# A minibinder against PTS lactose/cellobiose transporter subunit IIA

A methionine on a helix of the target, the Aerococcus PTS lactose/cellobiose transporter subunit IIA, lay within a nonpolar patch flanked by charged side chains. The starting minibinder covered this site with helices 2 and 3 and the loop between them.

Target sequence: MKLMKQDQMETVMGIIVNAGNAKSETMEALKLIKEKEFVQARKKLNKANESLILAHKKQTELLTLEAQGTSVDVDLITIHSQDHLMNAITNYDLVKELIEIFEAL

Starting binder: ARRLREFVREVERHPGASEERARRLIRTAREALAQLEELEREPRERGEEGDEAARRRIREHENEIMGPFFVLFSQIFEDDPEFVRQLGEIVLQ

Backbone model:
């Protein structure tokens, strides 16, 4: 197994953890939408967005390492972190739209 | 969070935990643990402790972060395969 650089390890784990936190809060918001608790659902989405901002910051750190000439290895954990981030962003965007739809009903 | 807490505590007790690589990754794992514990606390504070779907999602989130930590700590502790096996057992609980 190829040894991942320490700064990359921390950054990649930062992406995974913060994306997961955002996904968890987003799914709680979806539950609240189903219960017609729209104010609380928006509060959960705000928490999810805070975690997404942190995940994006870690993603930017990774890109900055590569732009500065530091070799960023493409390994399975790094690829997996991108999947987590994209899934969290997509889930957030969808649930944000669902609030608007269900509140208007 | 029990499994991640046990995992972090076992890593911290390993003689190699004092090395810089290990110390930095352990700090990241401690931060992840604190965040996971906060997520577990939120449904409980709203009286939703019995929500099976919420508990399942928290366990899945724990699994999603423990796997990568296991791989990375396995790299750090590659010279102690018995310890790596012990960590794997915690992950599989």
């Amino acid at each position: 197994m190829k040894l991942m650089k320490q700064d990359q390890m921390e950054t990649v784990m930062g992406i995974i953890v913060n994306a997961g936190n955002a996904k968890s809060e987003t799914m709680e918001a979806l539950k609240l939408i189903k219960e017609k608790e729209f104010v609380q659902a928006r509060k959960k989405l705000n928490k999810a967005n805070e975690s997404l901002i942190l995940a994006h910051k870690k993603q930017t750190e990774l890109l900055t390492l590569e732009a500065q000439g530091t070799s960023v290895d493409v390994d399975l954990i790094t690829i997996h972190s991108q999947d987590h981030l994209m899934n969290a962003i997509t889930n957030y965007d969808l649930v944000k739209e669902l609030i608007e739809i269900f509140e208007a009903l | 969070a029990r499994r991640l807490r046990e995992f972090v505590r076992e890593v911290e007790r390993h003689p190699g935990a004092s090395e810089e690589r290990a110390r930095r990754l352990i700090r990241t794992a401690r931060e992840a643990l604190a965040q996971l514990e906060e997520l577990e606390r939120e449904p409980r504070e709203r009286g939703e402790e019995g929500d099976e779907a919420a508990r399942r999602r928290i366990r899945e989130h724990e699994n999603e972060i423990m796997g990568p930590f296991f791989v990375l700590f396995s790299q750090i502790f590659e010279d102690d395969p018995e310890f790596v096996r012990q960590l794997g057992e915690i992950v599989l609980q």

All structures and outcomes here were predicted by computation, and none was checked by experiment. Each mutant was built on, and compared with, the best design up to that point, called the template. Mutations always refer to the binder.

## The loop and the patch around target Met13

With p.Glu42Lys, predicted binding was far weaker. In the binder's loop, Glu42 had formed salt bridges with target Lys44 and Lys47, despite lying near target Glu25. Reversing its charge probably turned those attractions into repulsion, though the mutant could not be placed reliably on the target.

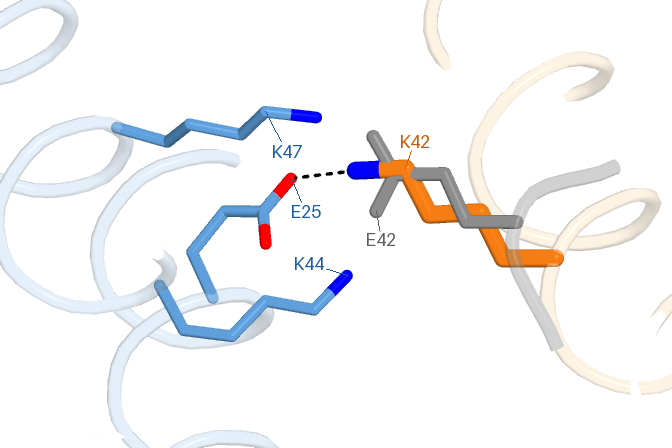
The p.Glu42Lys site, with the old side chain in gray, the new one in orange, and target Glu25, Lys44 and Lys47 in blue. Each close-up shows one of several predicted models, with close polar atoms joined by dashes; the text goes by what most predictions agree on, which may be fewer bonds.

The mutant p.Leu25Val + p.Glu64Ser + p.Leu72Phe was predicted to bind far worse. Binder Leu25 had rested on target Met9, binder Glu64 on target His84, and binder Leu72 among target Met4, Met9, Met13 and Ile77. No dependable binding arrangement emerged, and no single mutation could be blamed.

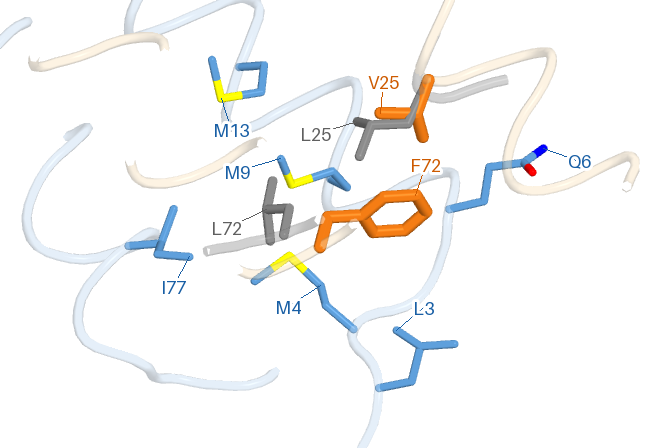
The mutations p.Leu72Phe and p.Leu25Val, with target Met4, Met9, Met13 and Ile77.

For p.Arg21Met + p.Leu72Tyr, predicted binding was far stronger, and this became the template. On helix 2, Met21 stayed against target Gln6 without arginine's backbone hydrogen bond. On helix 3, Tyr72 kept target Met9, Met13 and Ile77 and exchanged Met4 for Val12. Binder Arg27 also gained a salt bridge to target Glu10. The ring may have filled the nonpolar patch better, but the two mutations were not separated.

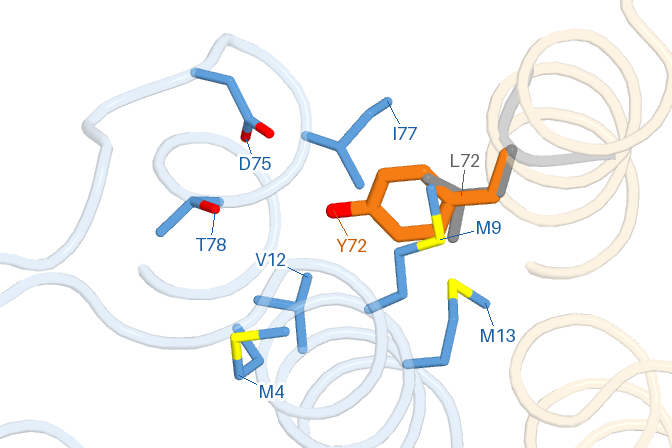
The p.Leu72Tyr site among target Met9, Val12, Met13, Asp75 and Ile77.

## The acidic edge and the surface around target Asn21

The mutation p.Arg24His was expected to reduce affinity. Arg24, on binder helix 2, had formed salt bridges with target Asp7 and Glu10. Histidine, shorter and mostly neutral, touched and hydrogen-bonded to Glu10 alone, suggesting that this acidic pair favored a long, positive side chain.

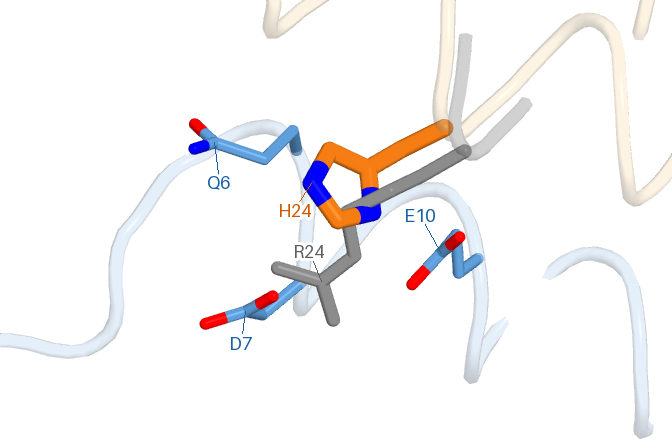
The p.Arg24His site beside target Gln6, Asp7 and Glu10.

The combination p.Thr28Val + p.Leu39Lys + p.His61Phe was predicted to bind better and was carried forward. Binder Val28 settled against target Glu10 and Met13, which threonine had only grazed. Where leucine had simply lain against the polar surface, binder Lys39 hydrogen-bonded to target Asn21 and paired with target Glu25. Binder Phe61 covered target Gly20 and Asn21, although the hydrogen bonds from binder His61 and Gln35 to Asn21 disappeared. Closer packing and better charge matching plausibly outweighed those losses, with each mutation's share unknown.

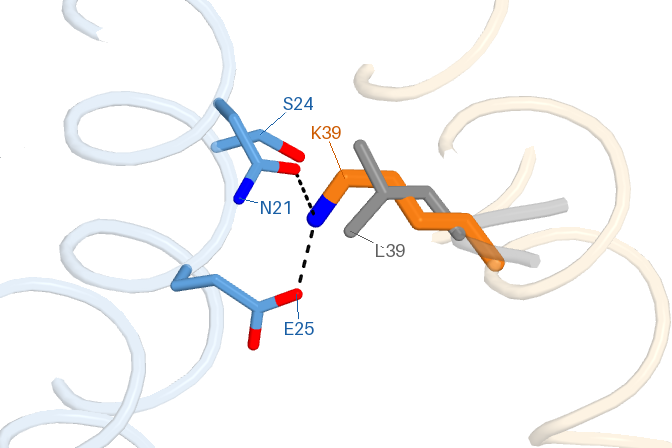
The p.Leu39Lys site with target Asn21, Ser24 and Glu25.

Predicted binding was essentially unchanged by p.Arg27Ala, so the template was kept. This helix 2 position lost its salt bridge to target Glu10, which seemed dispensable, perhaps because binder Arg24 already engaged that carboxylate.

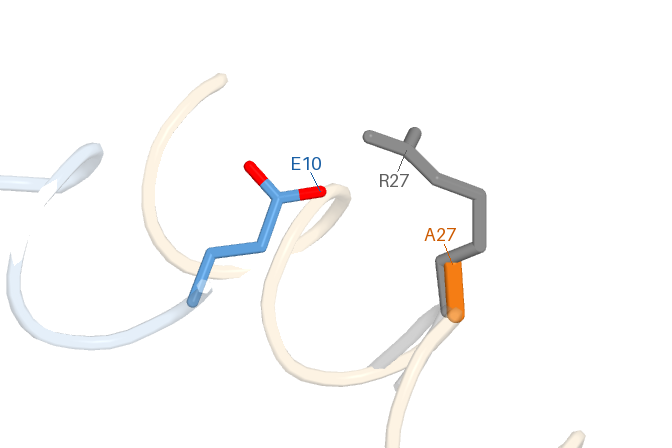
The p.Arg27Ala site and target Glu10.

The pair p.Arg24His + p.Phe69Leu was expected to reduce affinity sharply. Binder His24 again replaced the salt bridges with a hydrogen bond to target Glu10. On helix 3, Leu69 kept target Met13 but no longer reached target Val17, which binder Ile65 also lost. Poorer packing may have compounded the loss of charge, though the template had changed since histidine was tried alone.

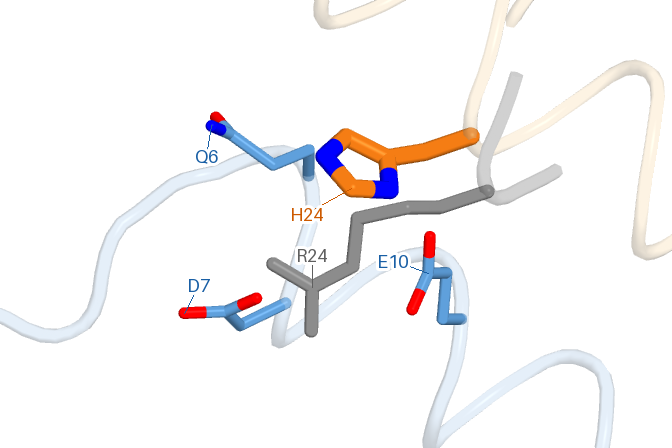
The p.Arg24His mutation with target Gln6, Asp7 and Glu10.

## The surroundings of target Glu28 and Met9

With p.Arg57Ile, predicted binding was stronger, and the mutant became the template. Arg57, on binder helix 3, had touched target Met27 and formed a salt bridge with target Glu28. Isoleucine lay against target Ser24, Met27 and Glu28, and binder Phe61 now reached Ser24 too. A compact nonpolar fit was apparently worth more here than a flexible ion pair.

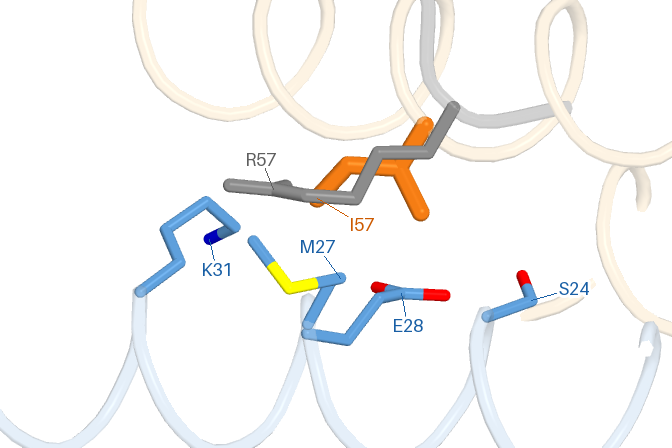
The p.Arg57Ile site with target Ser24, Met27, Glu28 and Lys31.

The loop mutation p.Arg46Gln left predicted binding about the same and was not retained. Neither the template's arginine nor the glutamine made a lasting contact with the target.

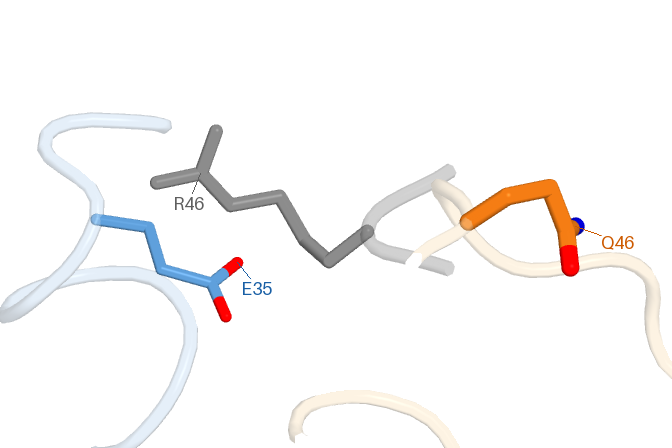
The p.Arg46Gln site and target Glu35.

The mutant p.Arg24Glu + p.Glu42Asp was predicted to bind worse. Binder Glu24 gave up arginine's salt bridges and put a negative charge beside target Glu10, while the shorter Asp42 in the binder's loop lost the bridge to target Lys44. Either change could have contributed.

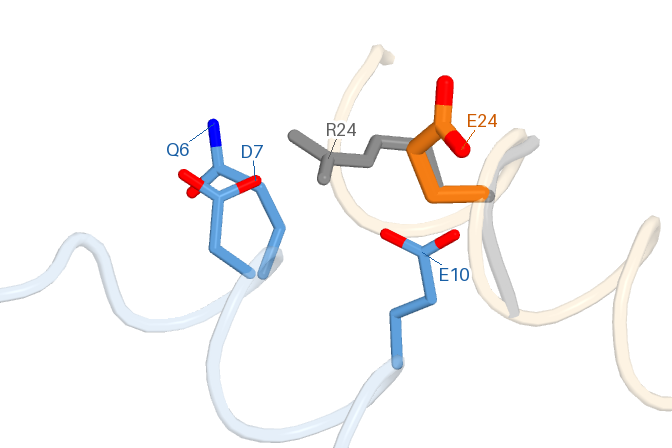
The p.Arg24Glu site beside target Gln6, Asp7 and Glu10.

For p.Leu25Ile + p.Arg44Lys, predicted binding was weaker. Binder Ile25, branched closer to the backbone than leucine, kept target Met9 but traded Met13 for Glu10. In the loop, lysine lost arginine's salt bridge to target Glu28, along with its unfavorable proximity to target Lys44. A hydrogen bond between binder Tyr72 and target Asp75 also vanished, leaving several possible causes.

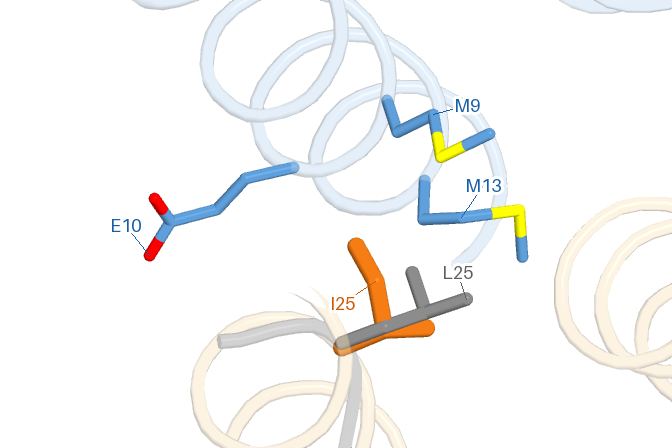
The p.Leu25Ile site with target Met9, Glu10 and Met13.

The combination p.Met21Glu + p.Ile26Val + p.Ile76Glu was predicted to bind far worse. Binder Met21 had spanned target Lys5, Gln6 and Met9, whereas glutamate retained only Gln6. Binder Glu76 scarcely reached target Met9, on which isoleucine had rested, and position 26 had no stable contact in either form. Replacing the methionine's nonpolar neighbors with carboxylates was the likely cost.

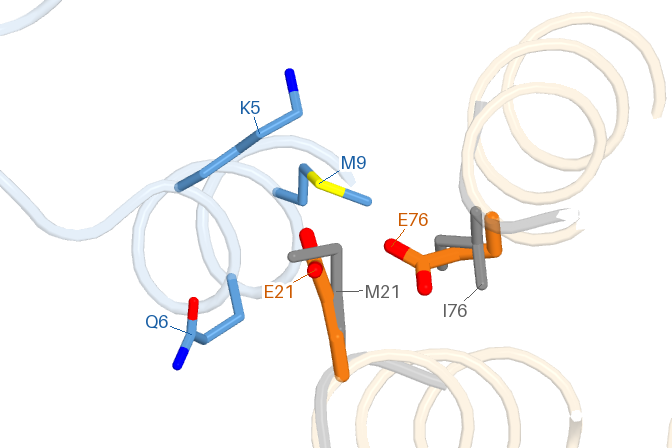
The mutations p.Met21Glu and p.Ile76Glu around target Lys5, Gln6 and Met9.

## The loop and the face of helix 3

With p.Glu45Asp + p.Gly50Leu + p.Phe61Gln, predicted binding hardly changed, and the template stood. Binder Asp45 no longer sat near the like charge of target Glu37. Binder Leu50 found no consistent partner where glycine had brushed target Lys31. Binder Gln61 stayed against target Gly20 and Ser24 and hydrogen-bonded to Asn21 and Ser24, possibly making up for the missing ring.

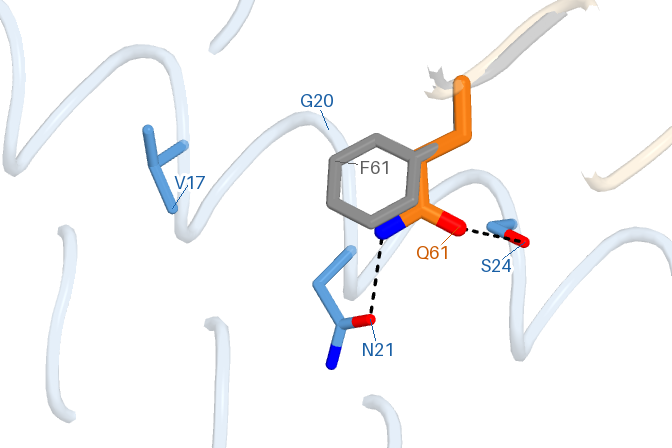
The p.Phe61Gln site with target Val17, Gly20, Asn21 and Ser24.

The mutation p.Glu48Asp was expected to leave affinity much as it was and was not adopted. In this template, neither acid at that helix 3 position engaged the target persistently.

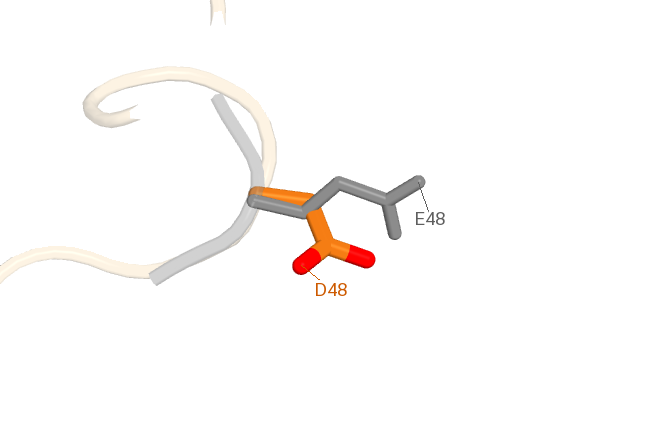
The p.Glu48Asp site, with no target residue near enough to be drawn.

For p.Val28Leu + p.Arg44Gln + p.Phe61Tyr, predicted binding was far weaker. Binder Leu28 kept target Glu10 but lost Met13, and binder Gln44 dropped the salt bridge to target Glu28. Binder Tyr61 touched the same residues as phenylalanine. Extra bulk at position 28 or 61 may have disturbed the fit, but the contacts did not fully explain so large a decline.

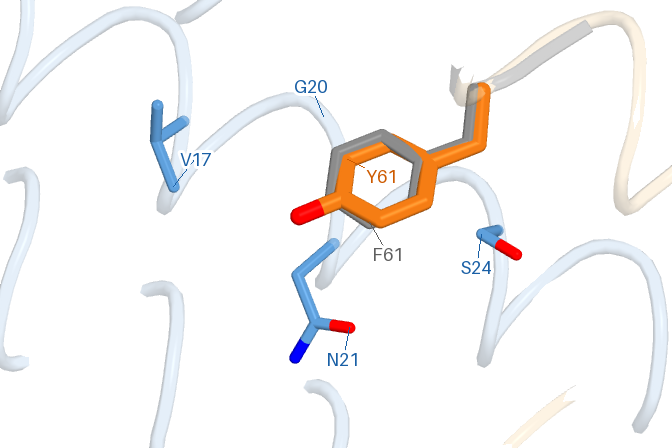
The p.Phe61Tyr site with target Val17, Gly20, Asn21 and Ser24.

The mutant p.Pro43Asn was predicted to bind about as well as the template, which remained in place. Proline had made no regular contact from the loop, and asparagine only skimmed target Glu28. Binder Arg44 lost its bridge to Glu28 while binder Lys39 gained a hydrogen bond to target Ser24, so that bridge appeared replaceable.

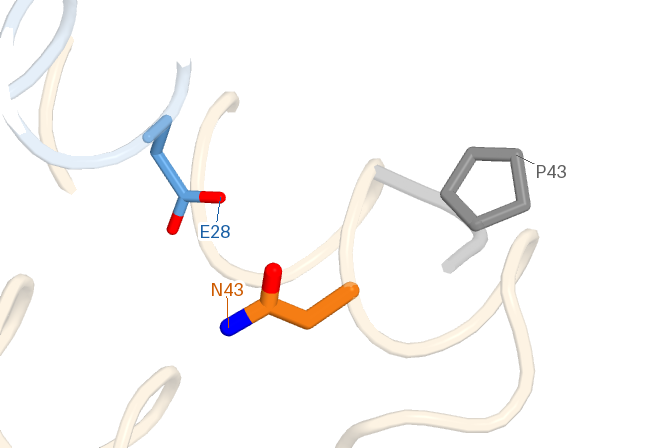
The p.Pro43Asn site near target Glu28, with the old binder overlaid on the new pose.

The mutation p.Tyr72Phe was expected to reduce affinity. The ring still lay against target Met9, Val12, Met13 and Ile77, but without the hydroxyl it could not hydrogen-bond to target Asp75. Binder Met21, Val28 and Ile76 also lost contacts, suggesting that this bond helped seat the helices.

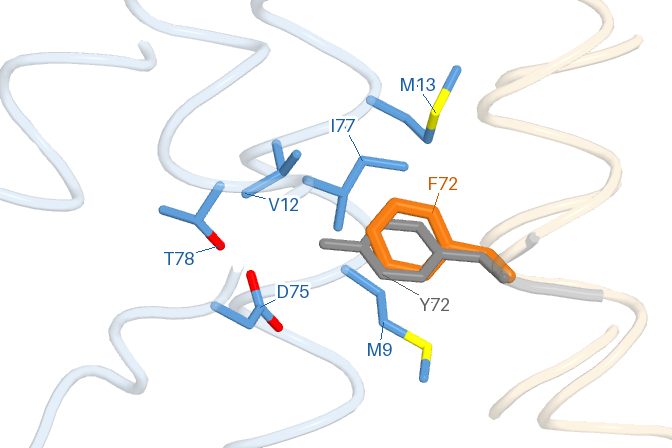
The p.Tyr72Phe site among target Met9, Val12, Met13, Asp75 and Ile77.

## The whole interface

The best design carried p.Arg21Met + p.Thr28Val + p.Leu39Lys + p.Arg57Ile + p.His61Phe + p.Leu72Tyr and was predicted to bind far better than the starting binder, with a confidently modelled interface.

Final binder: ARRLREFVREVERHPGASEEMARRLIRVAREALAQLEEKEREPRERGEEGDEAARRIIREFENEIMGPFFVYFSQIFEDDPEFVRQLGEIVLQ

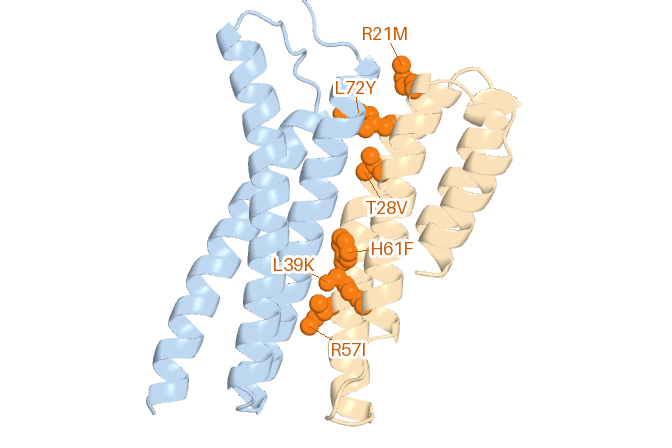
The final complex, with the target in pale blue, the binder in pale orange and side chains that differ from the start as orange spheres.

The predictions favored nonpolar cover over target Met9, Met13 and Val17, secured by polar contacts at its edges. Single mutations gave the clearest evidence, supporting tyrosine at binder position 72 to reach target Asp75, arginine at 24 to meet target Asp7 and Glu10, and isoleucine at 57 against target Met27. Combined mutations more tentatively supported binder Met21, Leu25, Val28, Phe69 and Ile76 around the patch, Lys39 opposite target Glu25, and phenylalanine or glutamine at 61 over target Gly20.

Binder positions 27, 43, 45, 46, 48 and 50 tolerated the substitutions tried. The predictions argued against lysine at 42 facing the target's lysines, loss of the positive charge at 24 and removal of the hydroxyl at 72. With less certainty, they also disfavored carboxylates beside target Met9 and shape changes that gave up packing on target Met13 or Val17.